What One Helix Asks of a Nanobody

Glu41 is the residue to notice first. It belongs to the target, a DUF2922 domain-containing protein from Vagococcus, and it lies on a helix where acidic Glu37 and Glu41 share space with greasy Leu34, Phe35, Leu39 and Leu42. Loops beside the helix add Arg21, Ile22, Glu23, His24, Leu44 and Phe45. A binder here must deal with both charge and grease.

Target sequence: MKLLKMYFFNEDGQPTSIIPRIEHKNLTAEQVRLFMEQLIELELFYHKGQQKFATIDKAKYVDTKVTHLF

The binder is a nanobody, numbered sequentially along its chain. Its three variable loops are CDR1, CDR2 and CDR3.

Starting binder sequence: QVQLQESGGGSVQAGGSLRLSCVASGSTSIPDFMDWYRQAPGKQRELVAGITSRGRALYGDFVKGRFTISRDNAKNTVYLQMDSLKPEDTAVYYCAAYLVRDGDITGGYWGHGTQVTVSS

Here is the predicted structure of the unmutated complex.
Amino acid sequence: MKLLKMYFFNEDGQPTSIIPRIEHKNLTAEQVRLFMEQLIELELFYHKGQQKFATIDKAKYVDTKVTHLF
Amino acid sequence: QVQLQESGGGSVQAGGSLRLSCVASGSTSIPDFMDWYRQAPGKQRELVAGITSRGRALYGDFVKGRFTISRDNAKNTVYLQMDSLKPEDTAVYYCAAYLVRDGDITGGYWGHGTQVTVSS
């Protein structure tokens, strides 16, 4: 299963992250960065009066394989 | 959930214009942002433009002012006006919609795509 995980810093410089429920695969680094910029521009993610997503940190796809031995 | 239907694709000569439309429907609220992506044969899908419910537009670098995204909230529709089209703009164009609920992004609802073909 392949999941996109996006990492940010909040306004206090503390790490935050989100795994969007996205069904598309193989976005490029540029496309992911633009998507993360949209999330910052939305200003819909407040926690205790500050932006949860204030600056971009990194993003990755996490691909998990399960091999059953039994 | 959200259903998306693209229209407005077709064939045009280089230098021409097309206007794509994407209608969002469903029993839920208007999407918090909607994007246009494109995918040419043998290439990865790339972001063309996006627009938030606040009306803020963002564009991929390759657009360079040739495309304009807009929305009509009364019709629950997002438009992509494509001007000065080049053969390299040939692709299937997809609409995507996203919702923000409880601090999470839900969605990744996609249309089936509309073909845009630009010939020399």
């Amino acid at each position: 299963m392949k999941l996109l995980k996006m990492y940010f810093f909040n306004e206090d410089g503390q790490p935050t992250s989100i795994i969007p429920r996205i069904e598309h695969k193989n976005l490029t680094a540029e496309q992911v960065r633009l998507f993360m910029e949209q999330l910052i521009e939305l200003e819909l993610f407040y926690h205790k009066g500050q932006q949860k997503f204030a600056t971009i940190d990194k993003a990755k796809y996490v691909d998990t394989k399960v091999t059953h031995l039994f | 959930q959200v259903q998306l239907q693209e229209s407005g694709g077709g064939s045009v000569q280089a230098g021409g214009s097309l206007r794509l439309s994407c209608v969002a429907s469903g029993s839920t609220s208007i999407p918090d942002f909607m994007d246009w992506y494109r995918q040419a044969p043998g290439k990865q899908r790339e972001l063309v433009a996006g627009i938030t419910s606040r009306g803020r537009a963002l564009y991929g670098d390759f657009v360079k002012g040739r495309f304009t995204i807009s929305r009509d909230n009364a019709k629950n529709t997002v438009y992509l006006q494509m001007d000065s089209l080049k053969p390299e703009d040939t692709a299937v164009y997809y609409c995507a919609a996203y919702l923000v609920r409880d601090g999470d992004i839900t969605g990744g609802y996609w249309g089936h795509g509309t073909q845009v073909t630009v010939s020399s």

No experiment informs what follows: the structures and the effects on binding are all computed. The starting design is the first baseline, and the model offers no trustworthy placement for it on the target, so its contacts are unknown. Each round tests substitutions against the current baseline.

Round 1. What verdict would you give leucine 58 to glutamine in CDR2, together with valine 100 to leucine in CDR3, for binding the target?

Prediction: Unfavourable; binding goes down, and the baseline stays. Neither version has a reliable pose, so no contact explains the drop. One inference is that glutamine's polar amide is a poor replacement for a greasy leucine, but the pair is not separated.

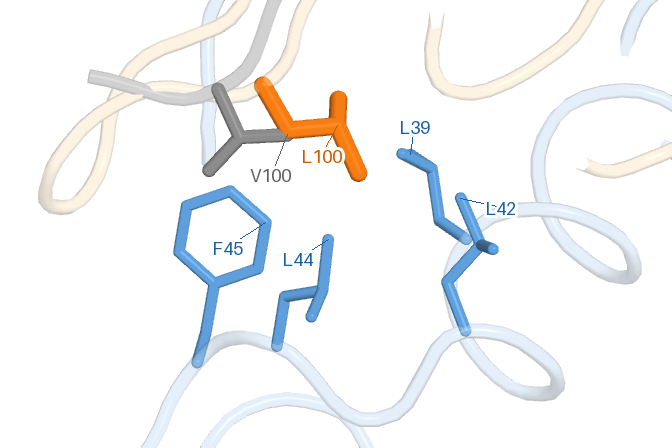
Valine 100 to leucine, with the old side chain gray, the new one orange and target residues Leu39, Leu42, Leu44 and Phe45 blue. The close-ups each come from a single predicted structure, whose polar contacts are dashed; the text counts only contacts that most of the models share.

Round 2. Should aspartate 35 to alanine in CDR1, threonine 52 to valine in CDR2 and tyrosine 98 to phenylalanine in CDR3 be considered a gain-of-binding variant?

Prediction: No, it loses binding, and the baseline is kept. Contacts remain unresolved before and after. All three substitutions remove a polar group; the lost charge of Asp35 is the most drastic change and a plausible suspect, though nothing here isolates it.

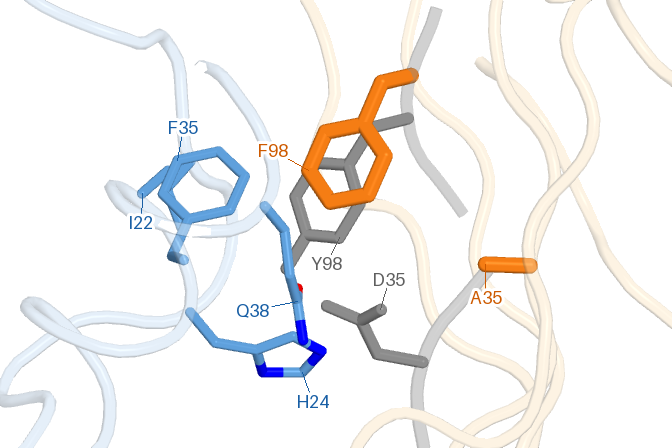
Tyrosine 98 to phenylalanine and aspartate 35 to alanine, near target residues Ile22, His24, Phe35 and Gln38.

Round 3. Would you be so kind as to tell me whether the variant with glycine 103 to arginine, threonine 106 to aspartate and glycine 107 to serine, all in CDR3, binds the target more tightly or more loosely than the baseline does?

Prediction: More loosely, unfortunately; the baseline stands. The model gives no dependable contacts for any of the three. Perhaps the loop tolerates the added bulk and charge poorly, but which substitution matters cannot be told.

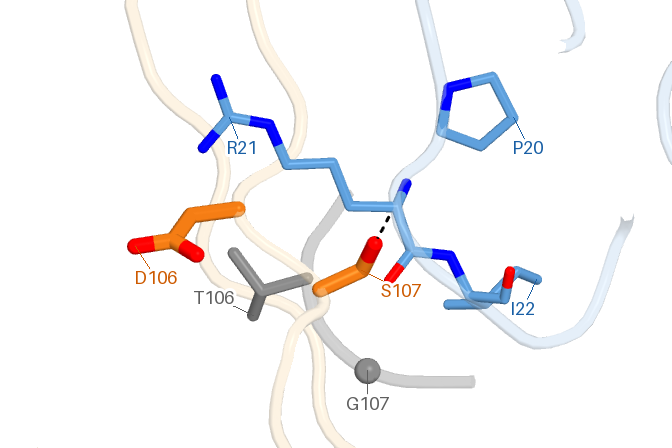
Glycine 107 to serine and threonine 106 to aspartate, near target residues Pro20, Arg21 and Ile22.

Round 4. Could aspartate 32 to valine in CDR1, with leucine 58 to glutamine in CDR2, weaken the interaction with the target?

Prediction: Yes, it likely weakens it, so the baseline is unchanged. The contacts are again unresolved. Glutamine 58 also featured in round 1, with a different partner and the same result, which suggests that position 58 prefers a greasy side chain.

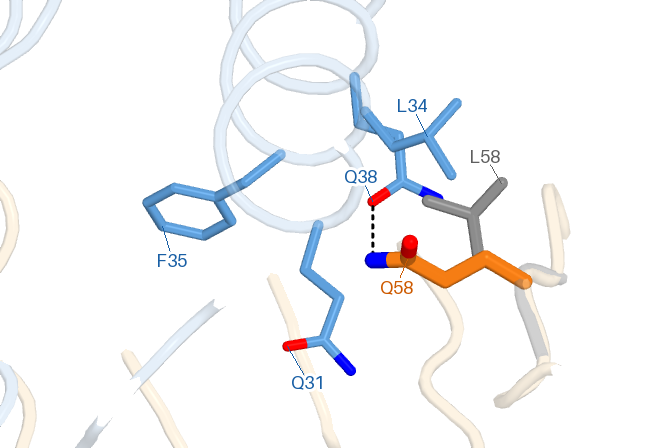
Leucine 58 to glutamine, with the old binder laid onto the new pose, near target residues Gln31, Leu34, Phe35 and Gln38.

Round 5. What verdict would you give tyrosine 59 to arginine in CDR2, with glycine 107 to phenylalanine in CDR3?

Prediction: Neutral; binding is roughly flat, and the baseline stays. Arginine brings a positive charge and phenylalanine a large aromatic ring, yet neither moves the result much. Without a trusted pose, it is unclear whether both are harmless or one offsets the other.

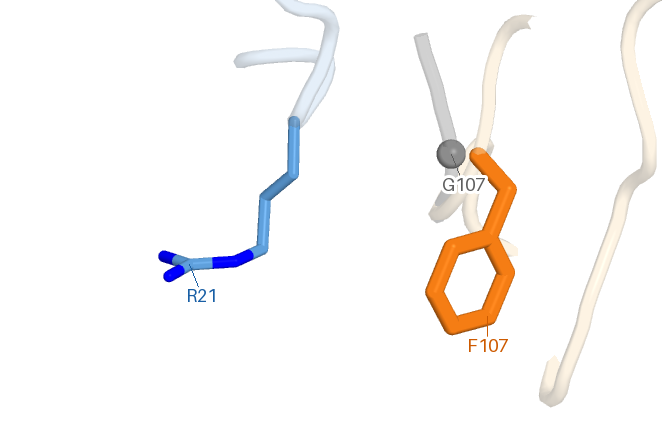
Glycine 107 to phenylalanine, near target residue Arg21.

Round 6. Should serine 29 to phenylalanine with aspartate 32 to asparagine, both in CDR1, be considered a gain-of-binding variant?

Prediction: No, binding is about neutral, and the baseline is retained. Asparagine removes aspartate's charge but stays polar and similar in size, which may be why little changes. The model shows no contacts to confirm this.

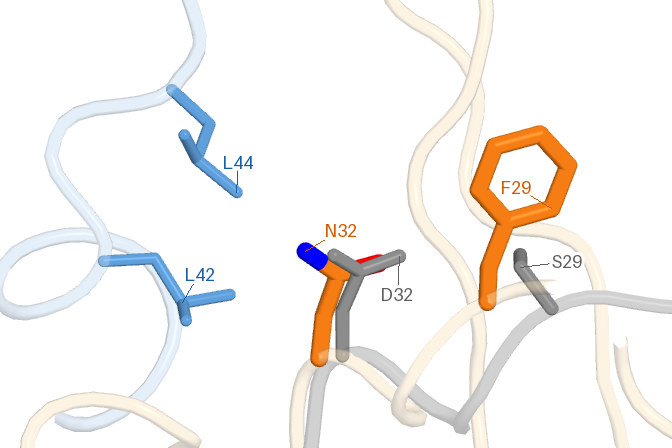
Aspartate 32 to asparagine and serine 29 to phenylalanine, near target residues Leu42 and Leu44.

Round 7. Does the variant with arginine 56 to asparagine in CDR2 and tyrosine 98 to phenylalanine in CDR3 bind more tightly or more loosely than the baseline?

Prediction: Neither; it binds about as well, and the baseline stays. Phenylalanine 98 was also present in the losing trio of round 2, so this result hints that its missing hydroxyl was not the main cost there. No contacts are resolved for either residue.

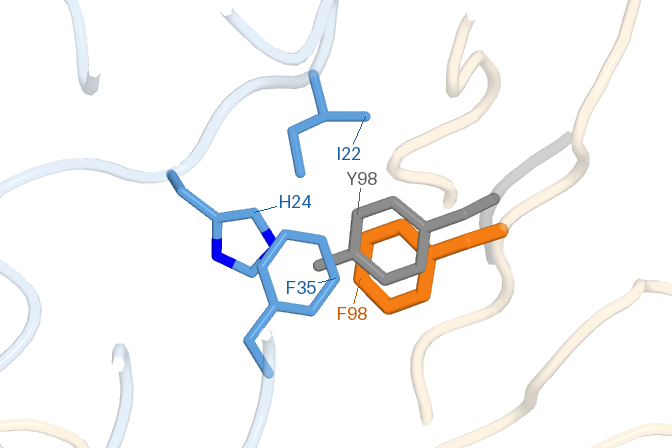
Tyrosine 98 to phenylalanine, near target residues Ile22, His24 and Phe35.

Round 8. Could isoleucine 51 to proline in CDR2, with isoleucine 105 to threonine in CDR3, weaken the interaction?

Prediction: Yes, it likely weakens it; the baseline holds. Proline is rigid and threonine is smaller and more polar than isoleucine, so either could plausibly do harm. The contacts are not resolved well enough to choose between them.

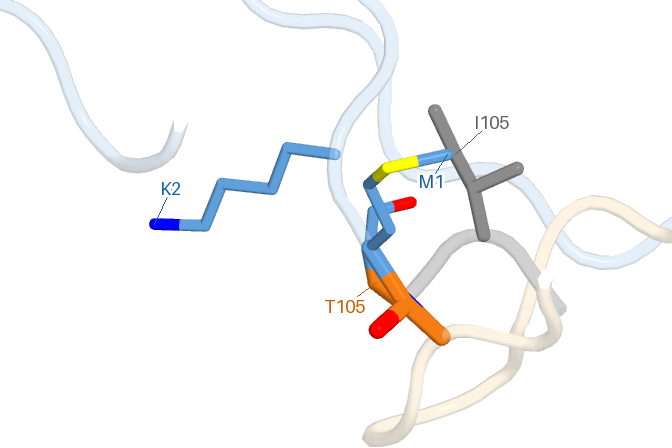
Isoleucine 105 to threonine, with the old binder laid onto the new pose, near target residues Met1 and Lys2.

Round 9. What verdict would you give isoleucine 30 to leucine in CDR1, with threonine 52 to isoleucine in CDR2?

Prediction: Favourable; binding goes up, and this design becomes the new baseline. Its contacts can now be read. Ile52 lies against the target's Gln38 and Leu42, while Leu30 has no lasting contact. Isoleucine's larger, greasier side chain plausibly suits Leu42, though the two substitutions were not tested apart.

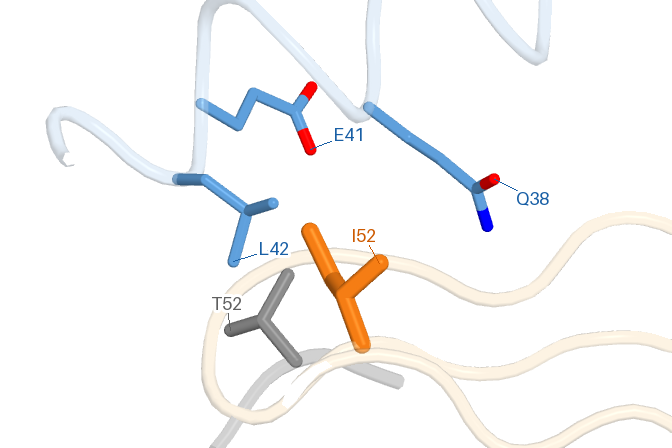
Threonine 52 to isoleucine, near target residues Gln38, Glu41 and Leu42.

Round 10. Should leucine 58 to isoleucine in CDR2, with glycine 107 to glutamine in CDR3, be considered a gain-of-binding variant?

Prediction: No, it loses binding, and the round 9 baseline stays. In that baseline, Leu58 nestles against the target's Gln31, Leu34 and Phe35, while Gly107 only grazes Arg21. The variant has no trustworthy pose. Isoleucine is equally greasy but differently branched, so shape may matter at 58; glutamine 107 could also contribute.

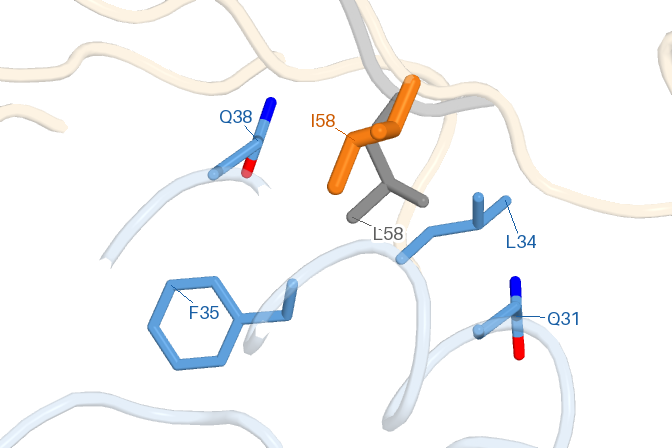
Leucine 58 to isoleucine, with the variant laid onto the earlier design's pose, near target residues Gln31, Leu34, Phe35 and Gln38.

Round 11. Is the variant with glycine 50 to tyrosine in CDR2 and glycine 107 to tyrosine in CDR3 a tighter or a looser binder than the baseline?

Prediction: Looser, unfortunately, so the baseline remains. Gly50 sits lightly by the target's Gln38 and Gly107 by Arg21; the variant's own contacts are unresolved. Two bulky rings where there were no side chains may crowd the interface.

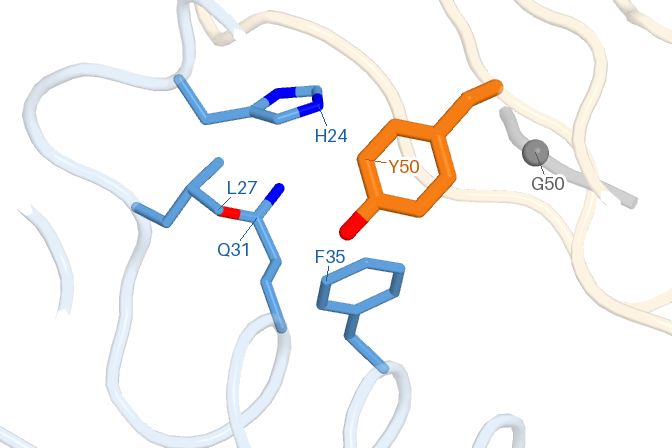
Glycine 50 to tyrosine, near target residues His24, Leu27, Gln31 and Phe35.

Round 12. Could isoleucine 52 to threonine in CDR2, with aspartate 104 to glutamate in CDR3, weaken the interaction?

Prediction: Unlikely; it should stay similar, and the baseline is kept. Thr52 still touches the target's Gln38 and Leu42. Asp104 made only slight contact with Ile18, Ile19 and Phe45, whereas Glu104 forms a salt bridge with Arg21. The binder also shifts: Asp35 trades its hydrogen bond to His24 for one to Gln38, and Tyr37 loses its bond to the backbone of Glu23. Gains and losses may roughly cancel.

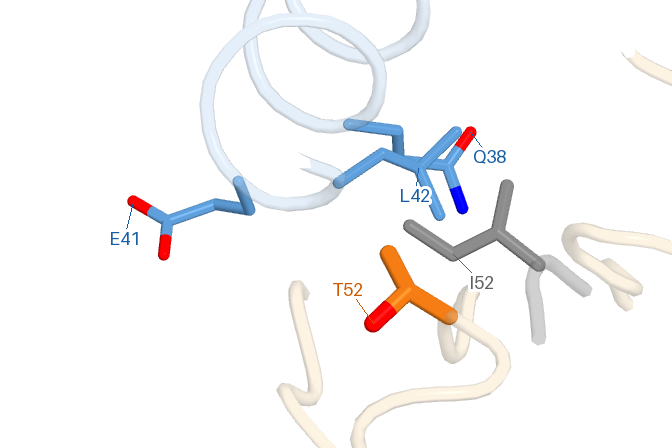
Isoleucine 52 to threonine, near target residues Gln38, Glu41 and Leu42.

Round 13. What verdict would you give arginine 56 to histidine and leucine 58 to histidine in CDR2, with valine 100 to threonine in CDR3?

Prediction: Unfavourable; binding goes down, and the baseline stays. Before the change, Arg56 forms salt bridges with the target's Glu37 and Glu41, Leu58 fills in against Gln31, Leu34 and Phe35, and Val100 meets Leu44 and Phe45. None of the replacements has a reliable pose. Histidine is a weaker partner for glutamates than arginine and more polar than leucine, a likely but unseparated cause.

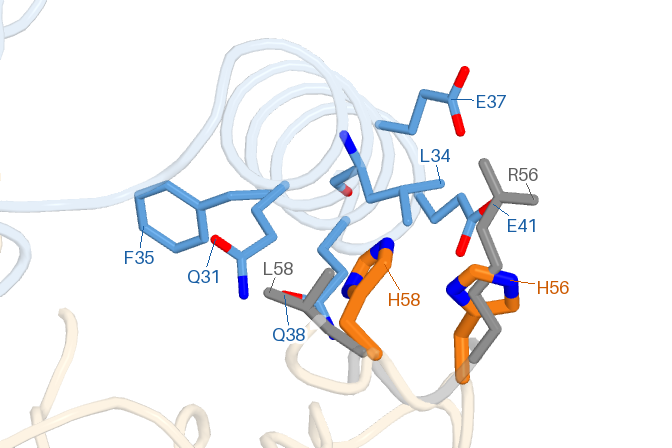
Leucine 58 to histidine and arginine 56 to histidine, with the variant laid onto the earlier design's pose, near target residues Gln31, Leu34, Phe35, Glu37, Gln38 and Glu41.

Round 14. Should phenylalanine 33 to methionine in CDR1, isoleucine 51 to threonine in CDR2 and tyrosine 98 to phenylalanine in CDR3 be considered a gain-of-binding variant?

Prediction: No, it loses binding; the baseline stands. Phe33 rests on the target's Phe35, Leu39 and Leu42, Tyr98 on Ile22, and Ile51 only brushes Gln38. The variant's contacts are unresolved. Losing the aromatic ring at 33 is a reasonable suspect, but the three changes came together.

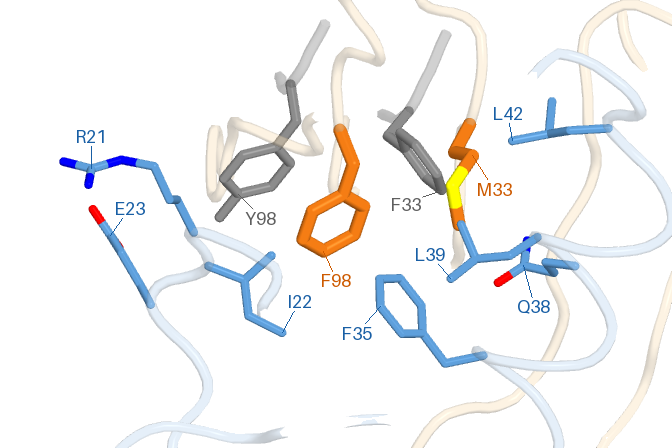
Phenylalanine 33 to methionine and tyrosine 98 to phenylalanine, near target residues including Ile22, Phe35, Leu39 and Leu42.

Round 15. Is the variant with aspartate 32 to proline in CDR1 and alanine 57 to threonine in CDR2 a tighter or a looser binder than the baseline?

Prediction: Tighter than the reference, and it becomes the new baseline. Position 32 still meets the target's Leu44, and position 57 still only skims Gln38. Elsewhere, Ile52 gains contact with Glu41, and Arg54 with Glu41 and Leu42. Uncharged proline may suit Leu44 better than aspartate does, though threonine 57 may share the credit.

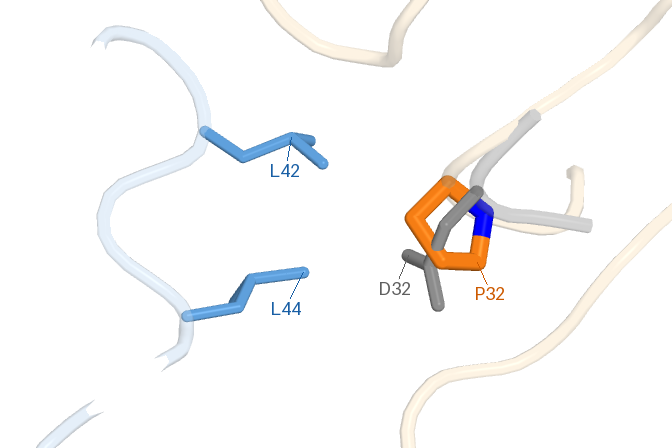
Aspartate 32 to proline, near target residues Leu42 and Leu44.

Round 16. Could threonine 28 to serine, serine 29 to phenylalanine and proline 31 to isoleucine, all in CDR1, weaken the interaction?

Prediction: Unlikely; it should strengthen it, and by a large margin, so this design becomes the baseline. None of the three residues holds a lasting contact with the target, before or after. Nearby, Pro32 gains Leu42 and Phe33 gains Ile22, while Asp35 loses its hydrogen bond to His24. The effect may be indirect, through the loop, but these contacts do not account for its size.

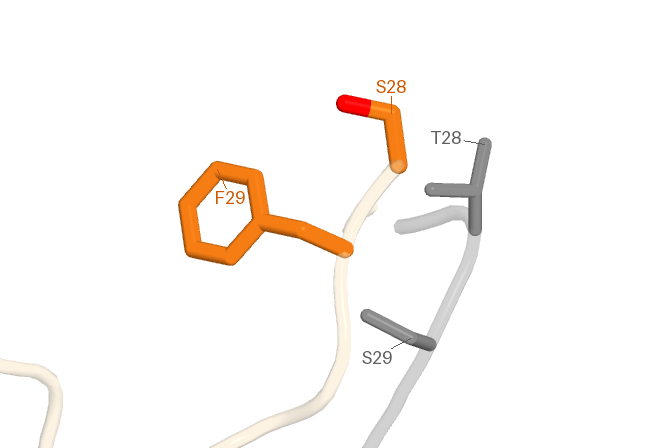
Threonine 28 to serine and serine 29 to phenylalanine in CDR1, with no target residue close enough to be drawn.

The round 16 design is the overall best, predicted to bind far better than the start, and its modelled interface is a confident one. It carries the substitutions of rounds 9, 15 and 16.

Final binder sequence: QVQLQESGGGSVQAGGSLRLSCVASGSSFLIPFMDWYRQAPGKQRELVAGIISRGRTLYGDFVKGRFTISRDNAKNTVYLQMDSLKPEDTAVYYCAAYLVRDGDITGGYWGHGTQVTVSS

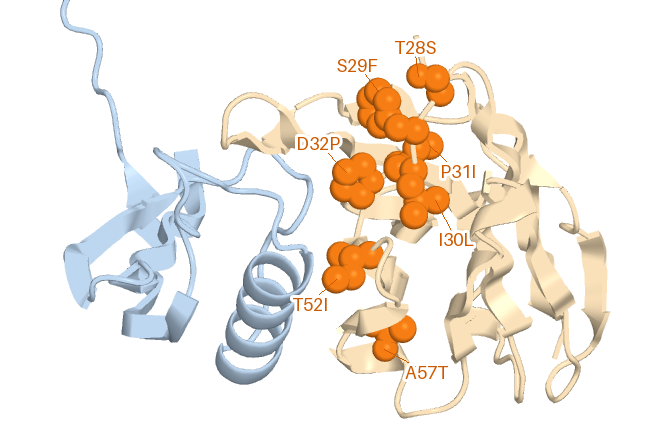
The whole final complex, with the target pale blue, the binder pale orange and the side chains that differ from the start shown as orange spheres.

What does this target want from a binder? The predictions favor a greasy CDR2 edged with positive charge. Leucine at 58 covers the target's Gln31, Leu34 and Phe35; glutamine, isoleucine and histidine there all came with losses, always alongside other changes. Arginine at 56 pairs with Glu37 and Glu41, and Arg54 hydrogen-bonds to the backbone of Glu41. Histidine 56 appeared in a losing trio, yet asparagine 56 was neutral in the unresolved starting design, so the need for arginine is likely rather than proven. At 52, isoleucine joined a gain, but threonine later held level beside glutamate 104.

In CDR1, the predictions favor an aromatic residue at 33, against Ile22, Leu39 and Leu42, and an uncharged proline at 32, beside Leu42 and Leu44. In CDR3, Val100 and Ile105 offer modest greasy contacts around Phe45, and Tyr98 reaches Ile22 and the backbone of Glu23. Phenylalanine 98 was neutral once and lost twice in company, so that hydroxyl's worth is uncertain. From the framework, Arg45 forms a salt bridge with Glu23, and Tyr37 hydrogen-bonds to His24 and the backbone of Glu23.

What is best avoided? Polar replacements at 58 look risky, as do large side chains at Gly50 and most replacements of Gly107, although phenylalanine 107 was neutral in its pair. Finally, residues that never touch the target deserve attention too: the largest predicted gain came with three of them.